# Shaping a minibinder for bacterial peptide deformylase

A phenylalanine on a short helix, next to a proline and a histidine, marks the site examined here on bacterial peptide deformylase, the enzyme that removes the formyl group from newly made proteins.

Target sequence: MAIMEILIYPHPFLRVKAAAVTEIDDEIRSLAADMFETMYAARGIGLAATQVGADRRLIVLDVPAGDDEGGKGGPGANAMAVVNPEIVEARGSIKSEEGCLSVPGETAEVRRAERVRLRGLDLDGNEIDMEADGLLAVALQHEVDHLDGVVFIDRLSRLRRDMIKRRLKKRAAEGGRAQRPGAEASADER

Starting binder, 64 residues: MKAYEALKGFTVKSAYFQRVYEKDGMRIEIYRGELEKDGEEYSLLLTIFEEDGEIEEYLTLWKR

The two are predicted to dock like this:
Amino acid sequence: MAIMEILIYPHPFLRVKAAAVTEIDDEIRSLAADMFETMYAARGIGLAATQVGADRRLIVLDVPAGDDEGGKGGPGANAMAVVNPEIVEARGSIKSEEGCLSVPGETAEVRRAERVRLRGLDLDGNEIDMEADGLLAVALQHEVDHLDGVVFIDRLSRLRRDMIKRRLKKRAAEGGRAQRPGAEASADER
Amino acid sequence: MKAYEALKGFTVKSAYFQRVYEKDGMRIEIYRGELEKDGEEYSLLLTIFEEDGEIEEYLTLWKR
């Protein structure tokens, strides 16, 4: 398993609509494993394949369940991978503070559906058909957006987005952001 | 920096055009490759981005 470099906004590959996976093979399973390692090293709760330069509709997540007091579980406790994910129902509305591994150092409040129904395949090709709410629903919508070339700042007002773009461009000019893969604690964390 | 200059010293083992993506006046050409330098293998993603008549090149290398 390998730590992959995470592409940083405004990298244009983040705008690409990812290609459907037509066969779940060892390459896809290896990609998923590498994506999990990359996500954990960057302290994220989700990652989409386009964020690591892979043109595949694949997401990985490990979203805290939220009802354990005293801190149970490390990496893997709620791990899931979804091939060809599709949100087939969305209901309600909530605002949630979001960050993204591809938009380091930035967070913002984003409006999402409160409850979603997600379909797709697991890494063994079995059907996934689940309902989600709360942080998991937010994370699923966030990661599926990535596969459609949408980053969370696209859902902000133009003013907010432009301010974030300006800060990111300034930091890139000063320090070469590609030299700091996964070092920032922003990402798909809440 | 131009992609050609950033790749000096690398041996290109393969390179190909993957596809083009267009949306809302934006055009993205995607190229892939496998490179080698000093015994190390690299995967290449070259993205050529065009919007409003301006062209930018984004070159990303992953050590394999």
């Amino acid at each position: 398993m390998a730590i992959m470099e995470i592409l940083i906004y405004p990298h244009p590959f983040l705008r690409v609509k990812a290609a459907a996976v037509t066969e779940i093979d060892d390459e896809i399973r290896s990609l998923a494993a590498d994506m999990f390692e990359t996500m954990y090293a960057a302290r994220g709760i989700g990652l989409a394949a386009t964020q690591v330069g892979a043109d595949r509709r694949l997401i990985v997540l490990d979203v805290p369940a939220g009802d354990d007091e005293g801190g149970k579980g490390g990496p893997g406790a709620n791990a899931m991978a979804v091939v060809n994910p599709e949100i087939v129902e969305a209901r309600g509305s909530i605002k949630s503070e979001e960050g993204c591994l591809s938009v380091p150092g930035e967070t913002a409040e984003v409006r999402r559906a409160e409850r979603v129904r997600l379909r797709g395949l697991d890494l063994d090709g079995n059907e996934i058909d689940m309902e989600a709410d709360g942080l998991l629903a937010v994370a699923l919508q966030h990661e599926v957006d990535h596969l459609d070339g949408v980053v969370f700042i696209d859902r902000l007002s133009r003013l907010r987005r432009d301010m974030i773009k300006r800060r990111l461009k300034k930091r890139a000019a000063e320090g070469g952001r590609a030299q700091r893969p996964g070092a920032e604690a922003s990402a798909d964390e809440r | 920096m131009k992609a050609y200059e950033a790749l000096k010293g690398f041996t290109v083992k393969s390179a190909y055009f993957q596809r083009v993506y267009e949306k809302d006046g934006m055009r993205i050409e995607i190229y892939r490759g496998e490179l080698e330098k000093d015994g190390e293998e690299y995967s290449l993603l070259l993205t050529i981005f065009e919007e409003d008549g301006e062209i930018e090149e984004y070159l990303t290398l992953w050590k394999r």

All structures here are computer models, and every effect on binding is predicted from them rather than measured.

The starting binder lays a four-stranded sheet against the target. On strand 1, Q18 hydrogen-bonds to target D55, R19 forms a salt bridge with D55 and a hydrogen bond to the target's K17 backbone, and Y21 rests on target V16 and K17. On strand 2, M26, I28 and I30 together cover target P12, F13, R15 and V16. Strands 3 and 4 meet the target around H11, P12 and F13 and reach toward its N-terminus.

Each design is made from the best one so far, called the parent.

## W to N at position 62

Problem: What happens when binder W62, on strand 4, becomes a much smaller asparagine?

Solution: The modelled interaction stays about as strong, and the parent is retained. W62 lies against target M4, E5, L7, V52 and G53 and hydrogen-bonds to the E5 backbone. N62 keeps only the hydrogen bond. As the binder shifts, its T60 loses a hydrogen bond to target H11 but meets E5, and its R19 packs against target D55. These gains may offset the loss of the ring.

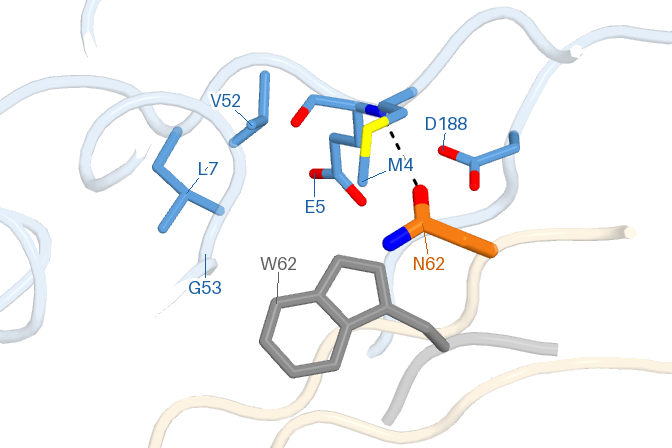
W to N at position 62, with the old side chain gray, the new one orange, and target residues including M4, E5, L7, V52 and G53 blue. The close-ups each come from a single predicted structure, whose polar contacts are dashed; only those that persist from model to model count as bonds in the text.

## Y to E at position 21, I to V at position 28, T to L at position 47

Problem: How does the binder fare with these mutations together, on strands 1, 2 and 3 respectively?

Solution: The modelled interaction gets much weaker, and none is kept. In the parent, Y21 covers target V16 and K17, I28 covers P12 and V16, and T47 touches H11. The variant cannot be placed reliably, so its contacts are unknown. Lost nonpolar surface around target V16 is a plausible cause, but this design cannot separate the mutations.

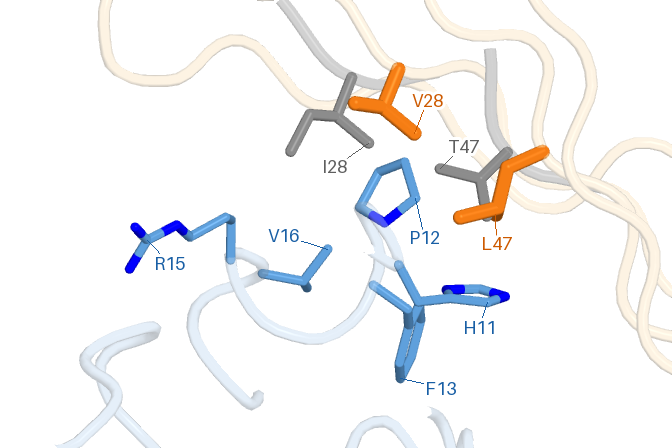
T to L at position 47 and I to V at position 28, with target H11, P12, F13, R15 and V16.

## T to Y at position 47

Problem: What follows from replacing binder T47, on strand 3, with tyrosine alone?

Solution: The result is a far weaker modelled interaction, so the parent stands. Threonine sits against target H11, whereas the tyrosine variant has no dependable docked arrangement. A large ring may not fit where the sheet approaches the target so closely.

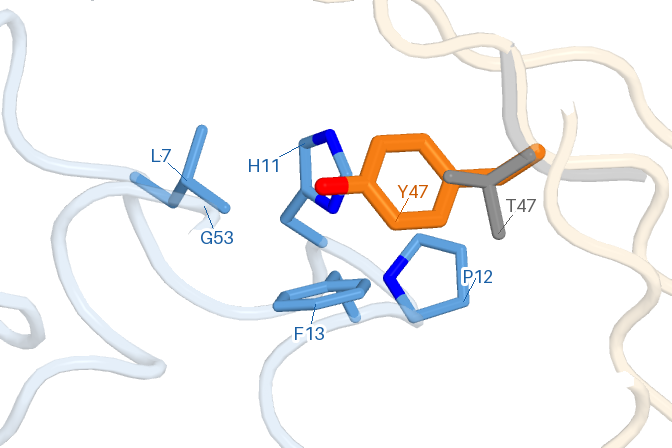
T to Y at position 47, with the variant laid onto the parent's pose near target L7, H11, P12, F13 and G53.

## T to N at position 47

Problem: How does asparagine do at the same binder position?

Solution: The modelled interaction gets stronger, and this design becomes the parent. Where T47 touched target H11, N47 lies against F13. The pose adjusts, giving binder E51 a salt bridge with target R15 while binder W62 loses its hydrogen bond to the target's E5 backbone. A compact polar side chain without threonine's branch near the backbone may let the sheet settle more favorably.

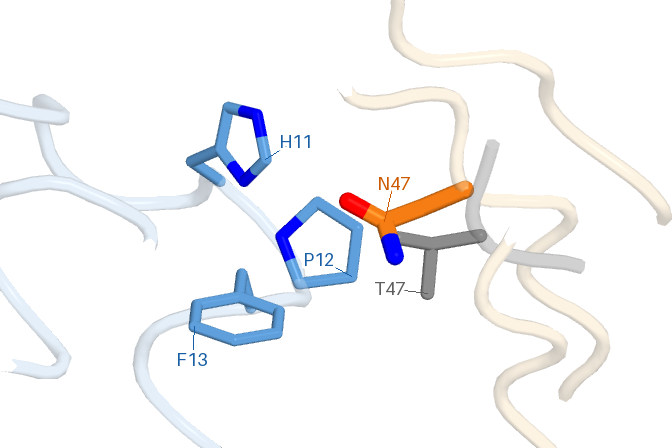
T to N at position 47, beside target H11, P12 and F13.

## F to M at position 49

Problem: Binder F49, further along strand 3, trades its ring for a flexible methionine. What is the effect?

Solution: The strength of the modelled interaction hardly changes, and the mutation is not adopted. Both side chains rest on target P12. With a shift in pose, binder N47 also reaches P12, and binder W62 recovers its hydrogen bond to the target's E5 backbone. Covering the proline apparently does not require an aromatic ring here.

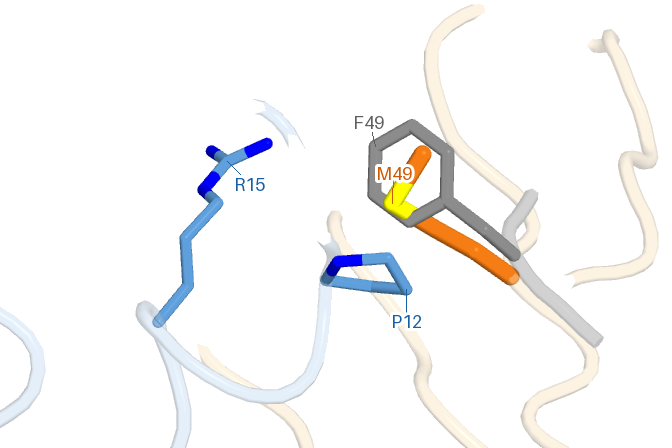
F to M at position 49, with target P12 and R15.

## F to L at position 49

Problem: What if binder F49 becomes leucine?

Solution: Leucine strengthens the modelled interaction and is carried forward. L49 keeps the contact with target P12, which binder N47 now touches too. Methionine also allowed that extra contact, so it cannot alone explain the gain. Leucine, smaller than phenylalanine and less flexible than methionine, may simply fit the proline better.

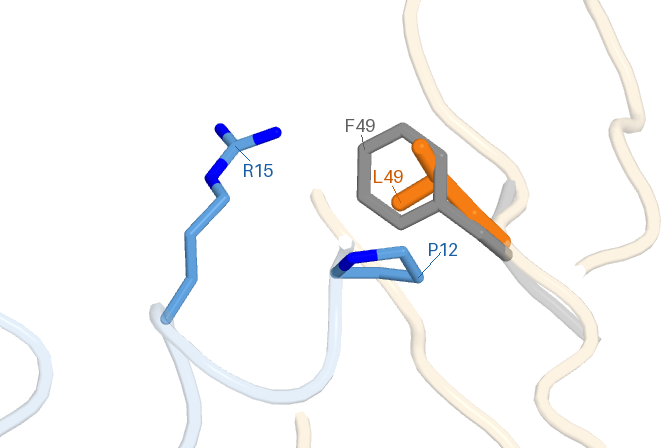
F to L at position 49, with target P12 and R15.

## M to S at position 1, A to V at position 3, Y to W at position 58

Problem: These mutations alter the binder's first residue, helix 1 and strand 4. How does the combination fare?

Solution: A stronger modelled interaction makes this the new parent. Positions 1 and 3 have no stable contact with the target before or after. Binder Y58 covered target H11 and P12, and W58 extends that coverage to P10 and R180. The broader ring offers an appealing explanation, since aromatic faces pack well on prolines, but it cannot be given the credit when the mutations arrive together.

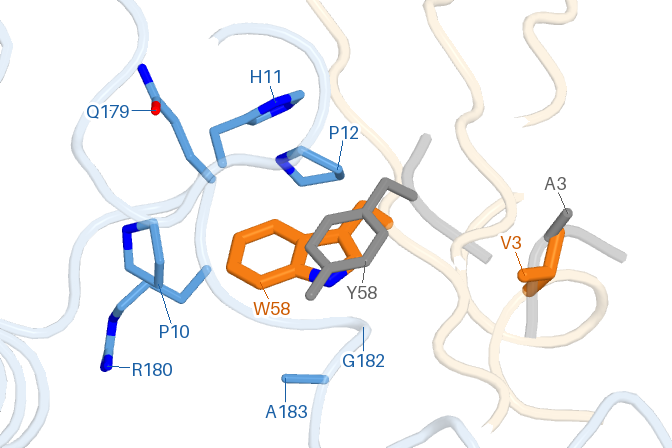
Y to W at position 58 and A to V at position 3, with target residues including P10, H11, P12 and R180.

## L to Y at position 45

Problem: What does tyrosine do in place of binder L45, on strand 3?

Solution: It makes the modelled interaction much weaker, and leucine stays. L45 rests on target F13. The variant docks differently, with Y45 against target A54, D55 and R56 and hydrogen-bonded to R56. The longer, hydroxyl-tipped side chain probably cannot be accommodated beside F13, and its new contacts do not appear to compensate.

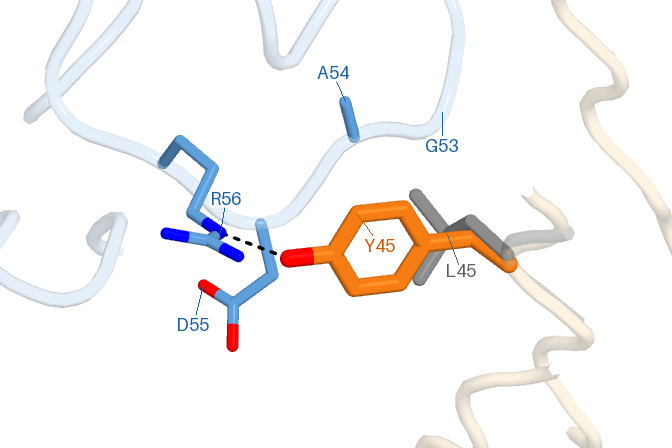
L to Y at position 45, with the parent binder laid onto the new pose near target G53, A54, D55 and R56.

## E to M at position 56

Problem: Binder E56, on strand 4, becomes an uncharged methionine. What happens?

Solution: The modelled interaction gets weaker, so glutamate remains. Neither side chain holds a consistent contact with the target, and the contacts do not explain the loss.

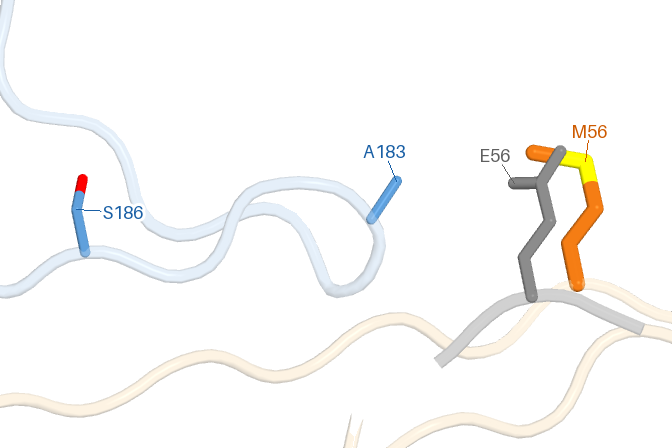
E to M at position 56, with target A183 and S186.

## S to M at position 1

Problem: What is the effect of returning the binder's first residue to methionine?

Solution: The modelled interaction weakens sharply, and S1 is kept. Serine has no lasting target contact, while M1 makes a hydrogen bond through its backbone to target E189. That added bond does not account for the drop. This reversal does isolate position 1, however, and suggests that serine contributed to the gain when it arrived with V3 and W58.

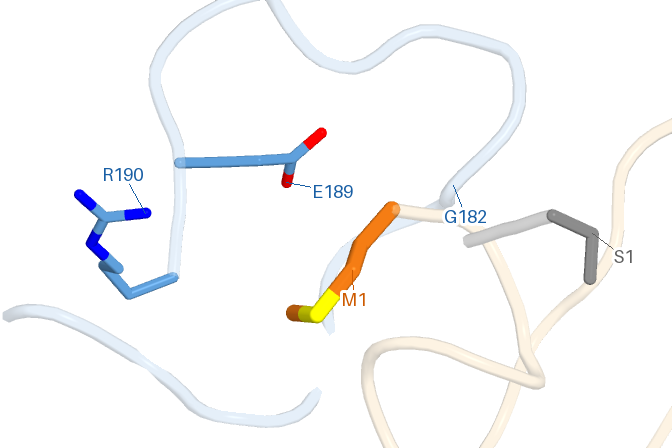
S to M at position 1, with the parent binder laid onto the new pose near target G182, E189 and R190.

## K to F at position 2, R to N at position 32, I to T at position 48

Problem: How does the binder respond to these mutations in helix 1, strand 2 and strand 3?

Solution: Together they weaken the modelled interaction, and all are dropped. Binder K2 only grazes target A185 and E189, whereas F2 packs against P181 and G182. Binder R32 hydrogen-bonds to the target's G53 backbone, but the shorter N32 scarcely reaches G53. Position 48 has no regular target contact in either form. The pose moves, and binder N47 loses target P12. Losing the arginine's bond may contribute, though its share is not isolated.

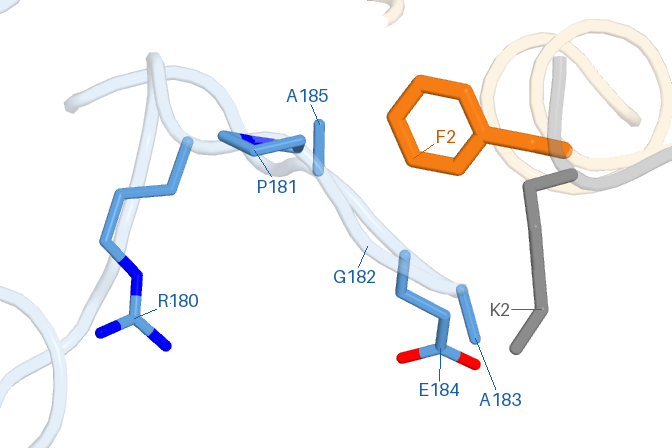
K to F at position 2, beside the target stretch from R180 to A185.

## Y to E at position 21

Problem: What happens when binder Y21, on strand 1, becomes glutamate with no other mutation?

Solution: The modelled interaction becomes far weaker, leaving the parent in place. Y21 spans target V16 and K17, but E21 touches only V16 and forms no salt bridge with the lysine. Binder E51 also loses its salt bridge to target R15. New contacts fail to make up for this: binder K23 hydrogen-bonds to the target's D148 backbone, and binder T60 and W62 meet target L7 and M4, respectively. The target's K17 seems better served here by a broad ring than by an opposite charge.

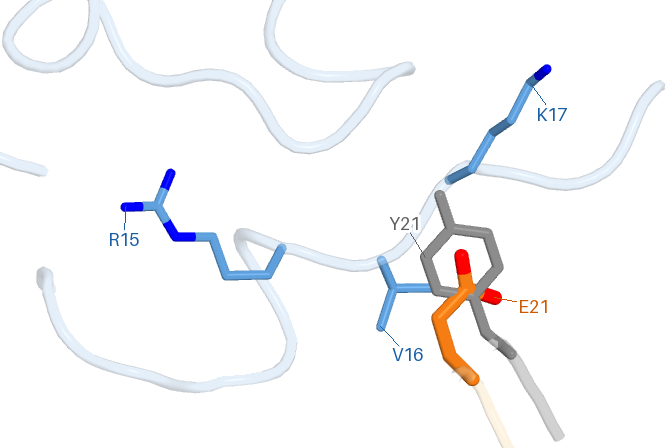
Y to E at position 21, with target R15, V16 and K17.

## E to H at position 56

Problem: How does histidine fare in place of binder E56, on strand 4?

Solution: Histidine gives a weaker modelled interaction and is not kept. Neither residue steadily touches the target. Both methionine and histidine remove a negative charge, so a longer-range electrostatic effect is possible, but no contact demonstrates it.

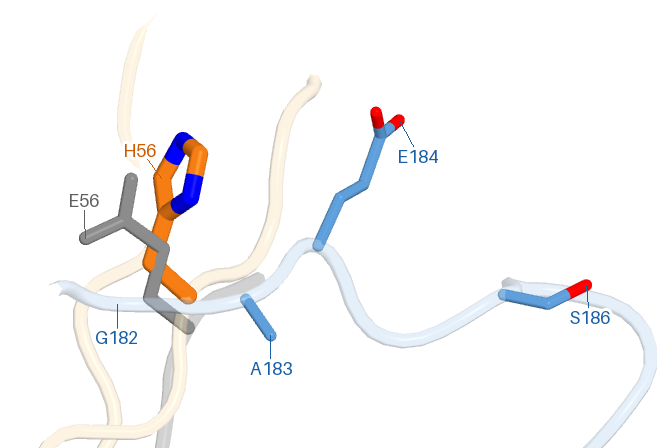
E to H at position 56, with target G182, A183, E184 and S186.

## S to M at position 1, K to I at position 2, W to K at position 58

Problem: What results from mutating the binder's first two residues along with W58 on strand 4?

Solution: The modelled interaction is much weaker, and the parent is unchanged. Unlike S1, M1 brushes target E189, while I2 gives up K2's faint contacts with target A185 and E189. Binder K58 still lies on target H11 and P12 but lacks tryptophan's reach to P10 and R180. The binder shifts, and its I28 leaves P12. Losing the ring may hurt, but S to M at position 1 causes a large drop by itself, so the lysine's effect is uncertain.

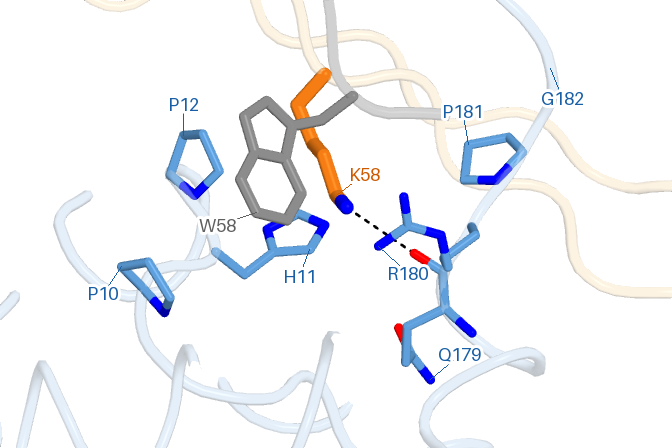
W to K at position 58, with target residues including P10, H11, P12 and R180.

## R to A at position 32

Problem: Binder R32, on strand 2, becomes alanine. What is the outcome?

Solution: Alanine greatly weakens the modelled interaction, so arginine stays. R32 hydrogen-bonds to the target's G53 backbone, whereas A32 makes no sustained contact. Binder Q18 also loses its hydrogen bond to target D55. The long arginine probably anchors this edge of the sheet to the target loop, a reading that also fits the earlier design containing N32.

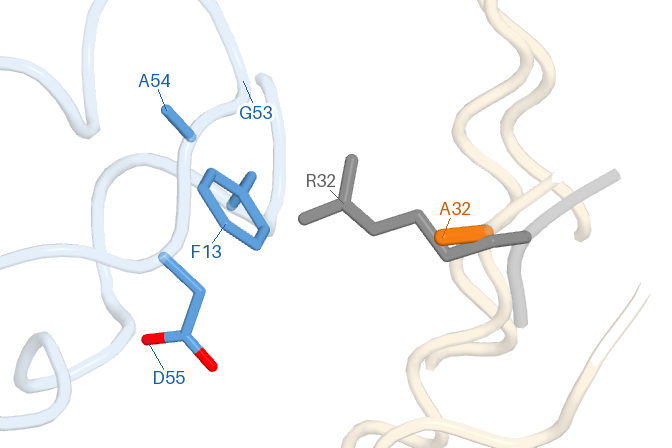
R to A at position 32, with target F13, G53, A54 and D55.

## The resulting binder

The best design overall is: SKVYEALKGFTVKSAYFQRVYEKDGMRIEIYRGELEKDGEEYSLLLNILEEDGEIEEWLTLWKR

It carries M to S at position 1, A to V at position 3, T to N at position 47, F to L at position 49 and Y to W at position 58. Its modelled interaction is far stronger than the starting binder's, and its interface is predicted with confidence.

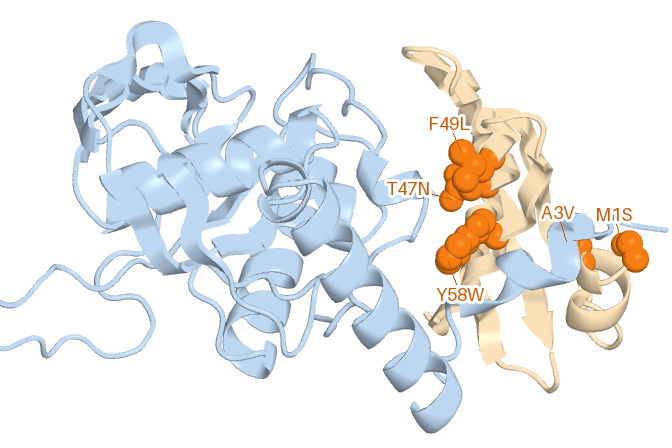
The whole final complex, with the target pale blue, the binder pale orange and the side chains that differ from the start as orange spheres.

## What this target wants from a binder

The predictions favor a sheet that covers target P12, F13 and V16 with medium-sized aliphatic side chains, here I28, I30, L45 and L49, alongside a compact polar N47. Aromatic residues flank this core: binder Y21 lies over target V16 and K17, and binder W58 over target P10, H11, P12 and R180, although the tryptophan's benefit is never tested alone.

Around the rim, the favored design pairs binder Q18 and R19 with target D55 and uses the long R32 to reach the target's G53 backbone. Binder M26 packs against target R15 while E51 meets its charge, and binder T60 hydrogen-bonds to target H11. A large ring at binder position 62 appears dispensable, at least in the starting design.

The predictions disfavor tyrosine at binder positions 45 and 47, glutamate at 21 and alanine at 32. They also favor serine over methionine at position 1, and glutamate over methionine or histidine at 56, for reasons the contacts do not reveal.